The target is a TetR family transcriptional regulator C-terminal domain-containing protein from an unclassified Streptomyces.

Target sequence: MWGGDRNEENPRAGRRFAPAYIAPVTAFDRLGNVYRRALYNQAHPEPIALYSVLLCEATSTNHPAHDYFAARYTRVLDTVAAQVRDFQEQGLFRSDLDPEAEAAWFTALWDGLQVHALYADSGAIPEQLLRGLDELVADSVPADRRVRALTASP

Starting minibinder sequence: MPRLTAEQFEWLQELLAYIAGDSDDGWTEEAEEEVWEVLPEVDPDPEELSRRQVFAIVIYLDAQRNGQDLDLEEFLRYYENRSPFRR

Here is the predicted structure of the unmutated complex.
């Protein structure tokens, strides 16, 4: 899920429709990838369903992929925490955040929303993720540059 | 030489898109080619691989990309299905 989210505007199924990001448009261009990734994932529930099942099965220490999933989780958390710190250093995210705590909450939110969507139509998952991220944005960031502006496009 | 069915290949592509979706092309053709190189060495009849076993291959490839040790043969056997109807 999160560990492969390094390219902007190129979700898997839409990679021929959304070319690689060439130049920064906003301070939050990488968060735009979160939104587009969530849209792509929402349209492709089969991989999400299988991933969720295997992730849960692999919590058993006897499972051949147990250590893989443990390490993947750490990599995802470290990646998200690094992004939070980077945005804090730029003055885009609030300086009072604990990056590791925010990474843990955001990752849990995303995984939980994906599981919920397997049981119910949840077309608001991308917006819920971006609103959650917007709560981290520093008050000094102008309204037209906040994360929620990514979902207000024409 | 053993080959994936069209359905198994579809599963592979969707799972690669989910796990390694860090590419601007979604999945690179290199990842798909790596599957073709791995299959003959670990399963003499890959056409019987279940969806979970195809996912195990995807996870194995991602593990390799991250320098993690994962025994693919053991992983494939963990999900071996003995049901005549496969569920």
């Amino acid at each position: 899920m999160w560990g492969g989210d390094r390219n902007e505007e190129n979700p898997r199924a839409g990679r021929r429709f959304a070319p690689a990001y060439i130049a920064p448009v906003t301070a939050f261009d990488r968060l735009g990838n979160v939104y587009r990734r969530a849209l792509y994932n929402q349209a492709h529930p089969e991989p999400i369903a299988l991933y969720s099942v295997l992730l849960c099965e692999a919590t058993s220490t006897n499972h051949p992929a147990h250590d893989y999933f443990a390490a993947r989780y750490t990599r995802v958390l470290d990646t998200v925490a690094a992004q939070v710190r980077d945005f804090q250093e730029q003055g885009l995210f609030r300086s009072d955040l604990d990056p590791e705590a925010e990474a843990a909450w955001f990752t849990a939110l995303w995984d939980g929303l994906q599981v919920h969507a397997l049981y119910a139509d949840s077309g608001a998952i991308p917006e819920q993720l971006l609103r959650g991220l917007d709560e981290l944005v520093a008050d000094s960031v102008p309204a037209d540059r906040r994360v929620r502006a990514l979902t207000a496009s024409p | 030489m053993p080959r994936l069915t069209a359905e198994q290949f579809e599963w592979l592509q969707e799972l690669l898109a989910y796990i390694a979706g860090d590419s601007d092309d979604g999945w690179t053709e290199e990842a798909e080619e790596e599957v073709w190189e791995v299959l003959p060495e670990v399963d003499p009849d890959p056409e019987e691989l279940s969806r979970r076993q195809v996912f195990a291959i995807v996870i194995y490839l991602d593990a390799q990309r991250n320098g993690q040790d994962l025994d693919l043969e053991e992983f494939l056997r963990y999900y071996e299905n003995r049901s005549p109807f496969r569920r």

All structures and binding outcomes here are computed predictions, not measurements.

## Mutant 1

What does D25W, in a binder loop, do to the starting design?

Result: Predicted affinity is about the same. Neither aspartate nor tryptophan holds a contact with the target, although binder W11 now meets target P47. The starting design remains the incumbent, the best so far and the basis for the next mutant.

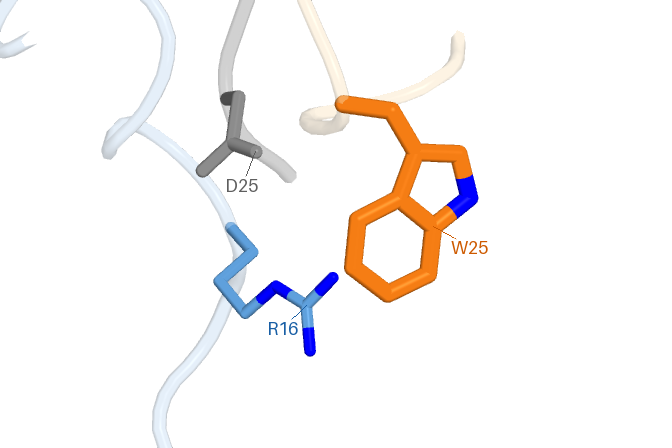
D25W near target R16, with the old side chain gray, the new one orange and target residues blue. In every panel, a dashed line is a polar contact in that particular model; the discussion ignores those that don't recur across predictions.

## Mutant 2

How does W27Y+F75Y fare, placing tyrosines in a loop and helix 4?

Result: The predicted effect is neutral. Binder position 27 loses only a glancing contact with target R12. Y75 lies against target H63, P64 and A65 just as phenylalanine does, so its hydroxyl seems to add little.

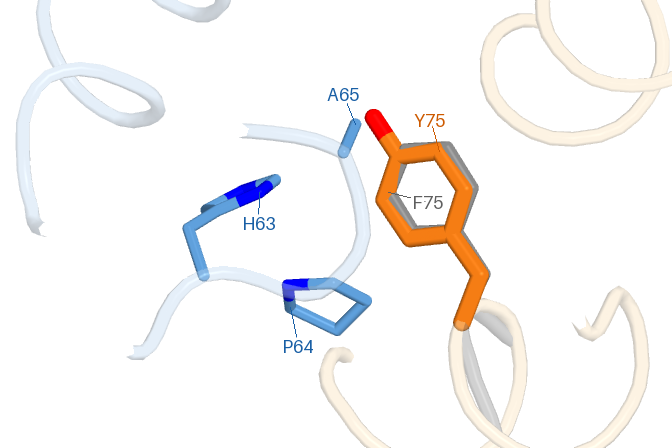
F75Y beside target H63, P64 and A65.

## Mutant 3

What follows from A6P+Y18I, both in helix 1?

Result: The pair is predicted to strengthen binding and gives the new incumbent. Binder position 6 makes no lasting target contact either way. I18 keeps the tyrosine's contacts with target P47, I48 and Y51, but gives up M1, N41 and a hydrogen bond to Q114. The binder shifts, bringing its E14 against target H44. A compact, branched side chain may suit this nonpolar patch better, though neither substitution is tested alone.

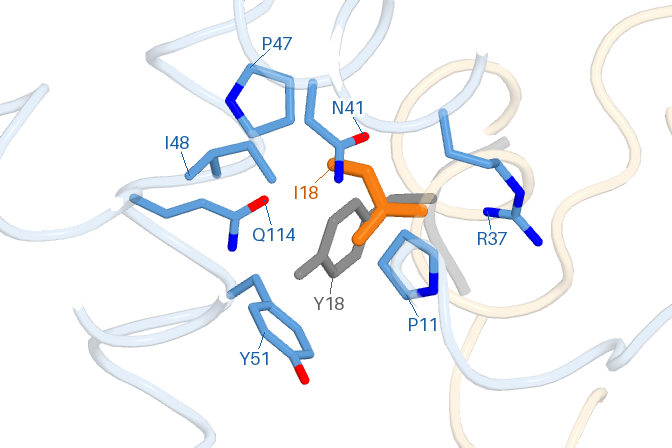
Y18I among target residues including N41, P47, I48, Y51 and Q114.

## Mutant 4

Does L16M+D62W, in helices 1 and 3, help or hurt?

Result: Predicted affinity is far lower, and the incumbent stays. Binder position 16 remains off the interface. W62 still rests on target Y68 but loses the aspartate's hydrogen bond to it, and new contacts elsewhere in the shifted pose do not compensate. A small, acidic residue plausibly suits this site, near target R72 and R75, better than a bulky ring, but L16M may contribute.

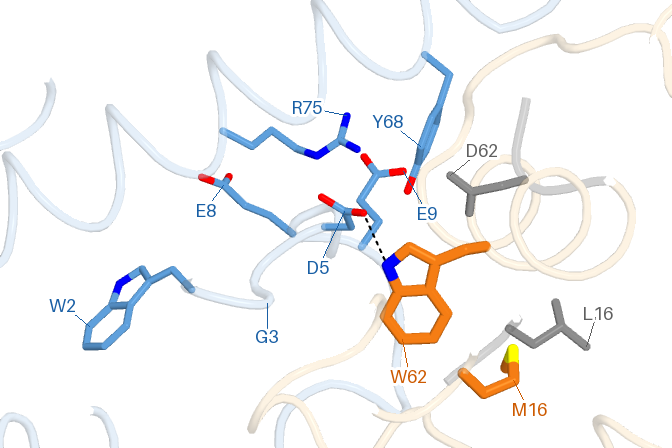
L16M+D62W, with target residues including W2, Y68 and R75.

## Mutant 5

What happens when F75L replaces a ring in helix 4 with an aliphatic side chain?

Result: This mutant is a better predicted binder and becomes the incumbent. Where phenylalanine spans target H63, P64 and A65, leucine keeps only P64. The pose adjusts, and binder W11 settles against target E46, P47 and L50. Meanwhile, binder I59 leaves target F69, and binder Y79 loses its hydrogen bond to target E57. The benefit may come from how the smaller residue lets the whole binder sit.

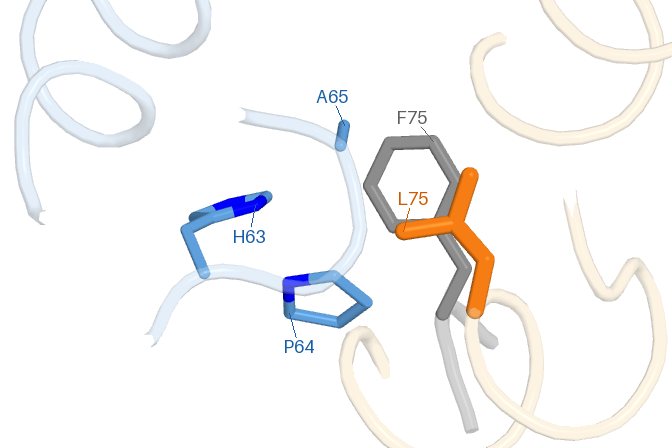
F75L beside target H63, P64 and A65.

## Mutant 6

Does enlarging a helix 1 side chain with A17Y matter?

Result: Predicted binding hardly changes. Tyrosine keeps alanine's contact with target Y40 and also leans on target R37, which gains backbone hydrogen bonds with binder residues 17 and 21. Extra contacts do not guarantee improvement, and the substitution is dropped.

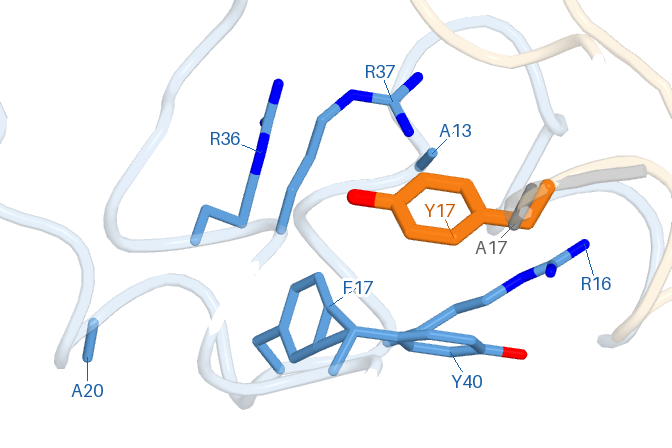
A17Y with nearby target residues, including R36, R37 and Y40.

## Mutant 7

What does A20M do, further along helix 1?

Result: The mutant is level with the incumbent in predicted affinity. Alanine only grazes target R37, and the longer methionine finds no stable partner despite a shift in pose.

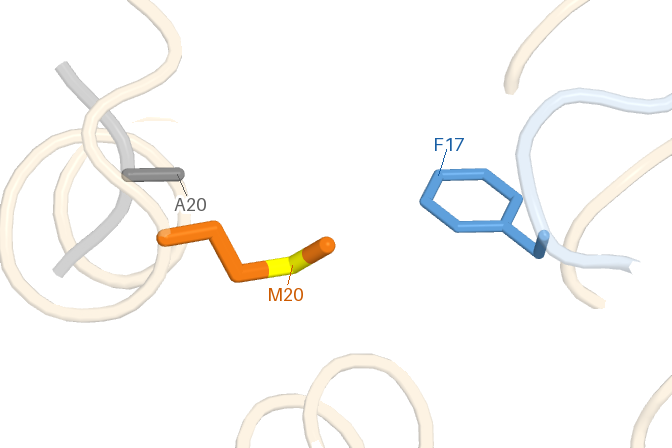
A20M near target F17.

## Mutant 8

What if the same substitution is paired with a loop change, as A20M+S83L?

Result: Again the predicted effect is negligible. Neither new hydrophobic side chain engages the target consistently, so there is probably little extra surface buried between the proteins. Neither is kept.

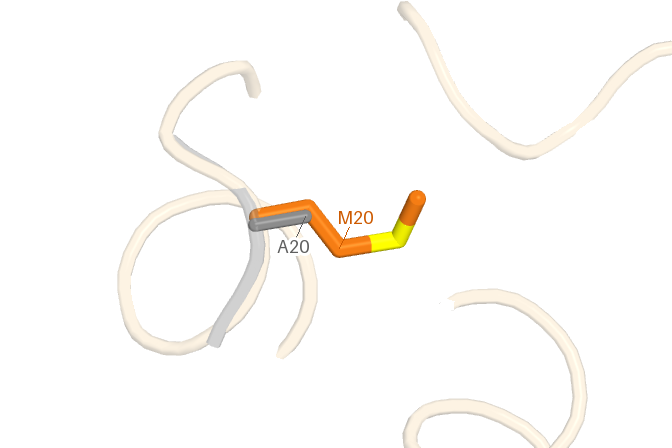
A20M, with no target residue close enough to be drawn.

## Mutant 9

How does Y78R+Y79N, replacing adjacent tyrosines in helix 4, compare with the incumbent?

Result: It is predicted to weaken binding and is discarded. Binder R78 preserves the contacts with target H63 and P64. Binder Y79 sits against target L54 and H63, whereas N79 only brushes L54. In the altered pose, binder R52 moves from target L54 to L50, and binder I59 replaces F55 against target F69. Losing the ring at 79 is the likelier cause, though it is not isolated.

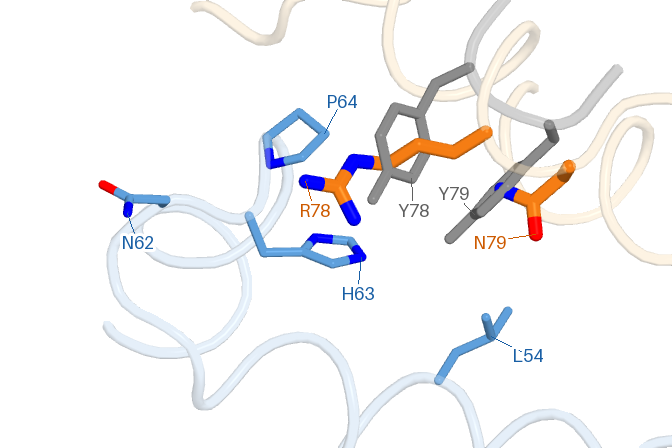
Y78R+Y79N beside target L54, N62, H63 and P64.

## Mutant 10

What is the effect of L15S, which puts a small polar residue in helix 1?

Result: Predicted affinity holds roughly steady, and the incumbent stands. Serine nearly loses leucine's contact with target P47. Other contacts rearrange, including a new backbone hydrogen bond between binder I19 and target R37, which may offset the loss.

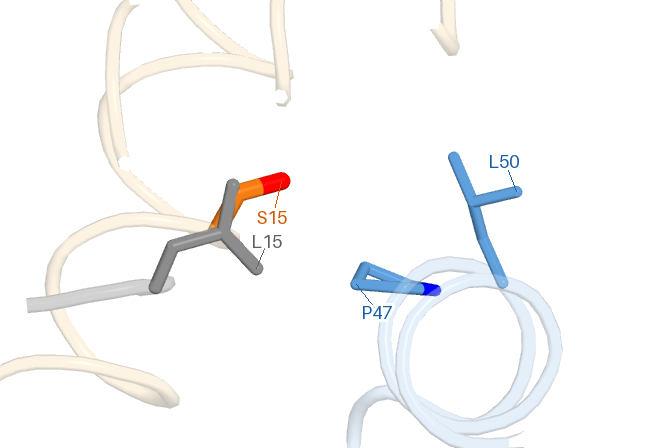
L15S beside target P47 and L50.

## Mutant 11

What comes of M1V+L16F, at the binder's N-terminus and in helix 1?

Result: The pair is neither a better nor a poorer predicted binder. Both positions stay clear of lasting target contact. The pose moves, and a backbone hydrogen bond to target R37 passes from binder I18 to G21, apparently an even trade.

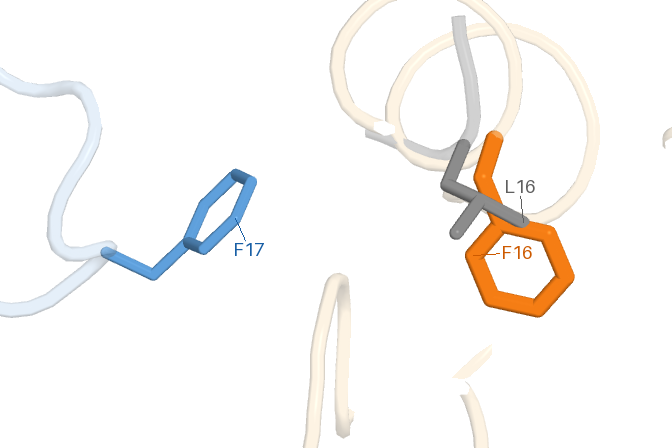
L16F near target F17.

## Mutant 12

Does adding a positive charge to helix 1 with Q13R make a difference?

Result: No appreciable change in binding is predicted. Glutamine and arginine both merely skim target Y40, and the added charge forms no steady salt bridge with the target.

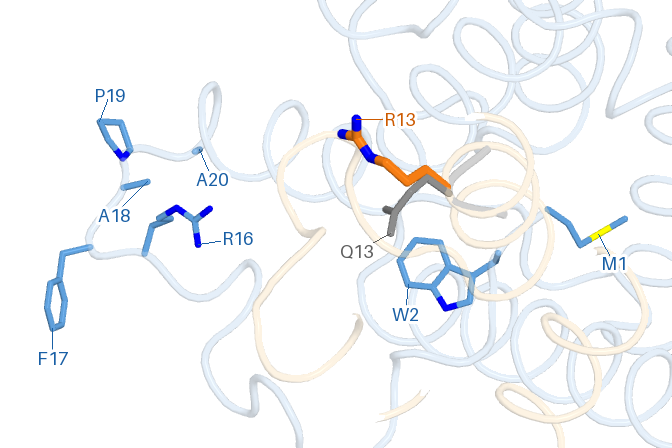
Q13R near target residues including M1, W2, R16 and F17.

## Mutant 13

How does the design respond to L15Y+R52N, in helices 1 and 3?

Result: The predicted effect is strongly negative, so the incumbent stays. Binder Y15 reaches target L50 as well as P47, while binder W11 loses its hold on target E46, P47 and L50. Binder N52 gives up arginine's contact with target L54 and scarcely reaches L50. Tyrosine may crowd out W11, which would fit the tolerance of serine at 15, or asparagine may be too short. The pair cannot separate these explanations.

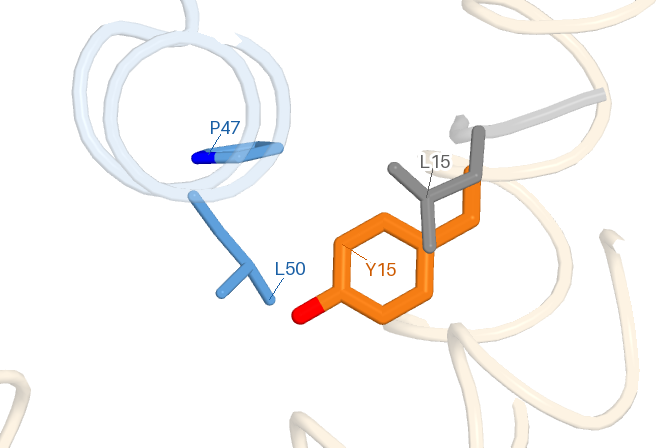
L15Y beside target P47 and L50.

## Mutant 14

What does P2W do in the binder's N-terminal loop?

Result: Predicted affinity is essentially unchanged. Neither proline nor tropolone-sized aromatic bulk appears useful here: the position stays out of steady contact with the target before and after.

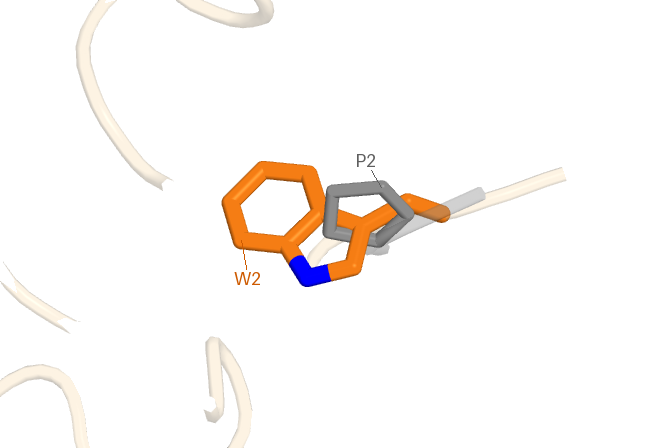
P2W, with no target residue near enough to be shown.

## Mutant 15

How does E14W+I18M, both in helix 1, turn out?

Result: It roughly ties with the incumbent in predicted binding and is not kept. Binder W14 meets target H44 and P47, as glutamate does. Binder M18 retains target P47 and I48, trades Y40 for Y51 and loses the backbone hydrogen bond to R37, while binder L15 leaves target P47. This patch seems to accept more than one aliphatic shape.

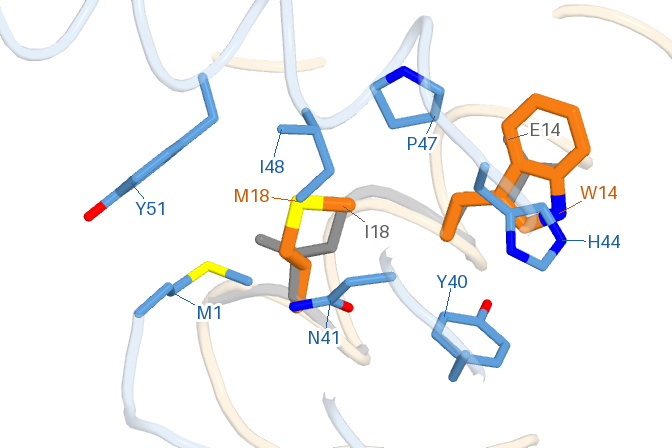
E14W+I18M among target residues including Y40, H44, P47, I48 and Y51.

## Mutant 16

What happens with L16Q+Y78D, in helices 1 and 4?

Result: The predicted effect is about nil, leaving the incumbent in place. Binder position 16 still has no firm target partner. D78 stays against target P64 and hydrogen bonds to H63, while binder I18 slips away from target Y40. A ring at 78 thus looks dispensable, which points further to Y79N as the problem in mutant 9.

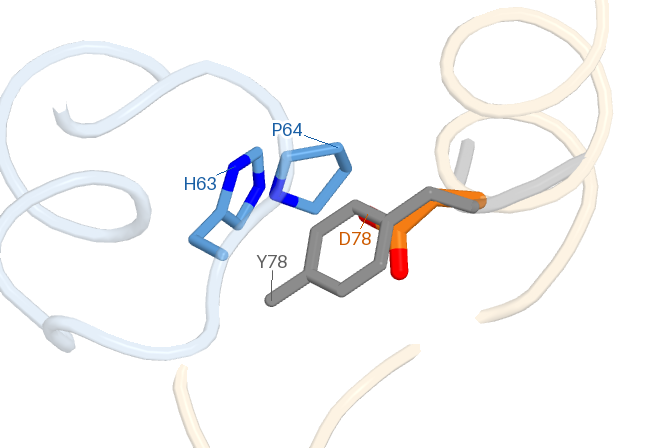
Y78D beside target H63 and P64.

## What the target wants

The best design is mutant 5, which carries A6P+Y18I+F75L and is a far better predicted binder than the start, with a confidently modelled interface.

Final sequence: MPRLTPEQFEWLQELLAIIAGDSDDGWTEEAEEEVWEVLPEVDPDPEELSRRQVFAIVIYLDAQRNGQDLDLEELLRYYENRSPFRR

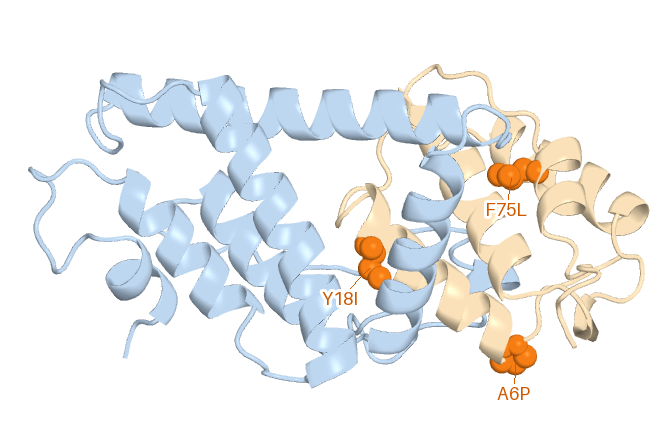
The final complex, with the target pale blue, the binder pale orange and the side chains that differ from the start as orange spheres.

The predictions favor nonpolar coverage of target P47, I48, L50, Y51 and L54. Binder W11, I18, I19, F55 and the long side chain of R52 supply much of it, with an aliphatic residue apparently preferable to tyrosine at 18. Around target Y68 and R75, they favor a polar network: binder D62 hydrogen bonds to the tyrosine and forms a salt bridge with the arginine, binder N66 and Q68 hydrogen bond to that arginine, and binder I59 and A63 cushion the tyrosine. Near target H63 and P64, they favor leucine over an aromatic residue at binder position 75 and probably a ring at 79, while 78 appears more permissive.

The combinations to avoid, all predicted to diminish binding, are L16M+D62W, L15Y+R52N and, less severely, Y78R+Y79N. Adding hydrophobic bulk at binder positions that hardly reach the target, such as 2, 16, 20, 25 and 83, brings no predicted gain.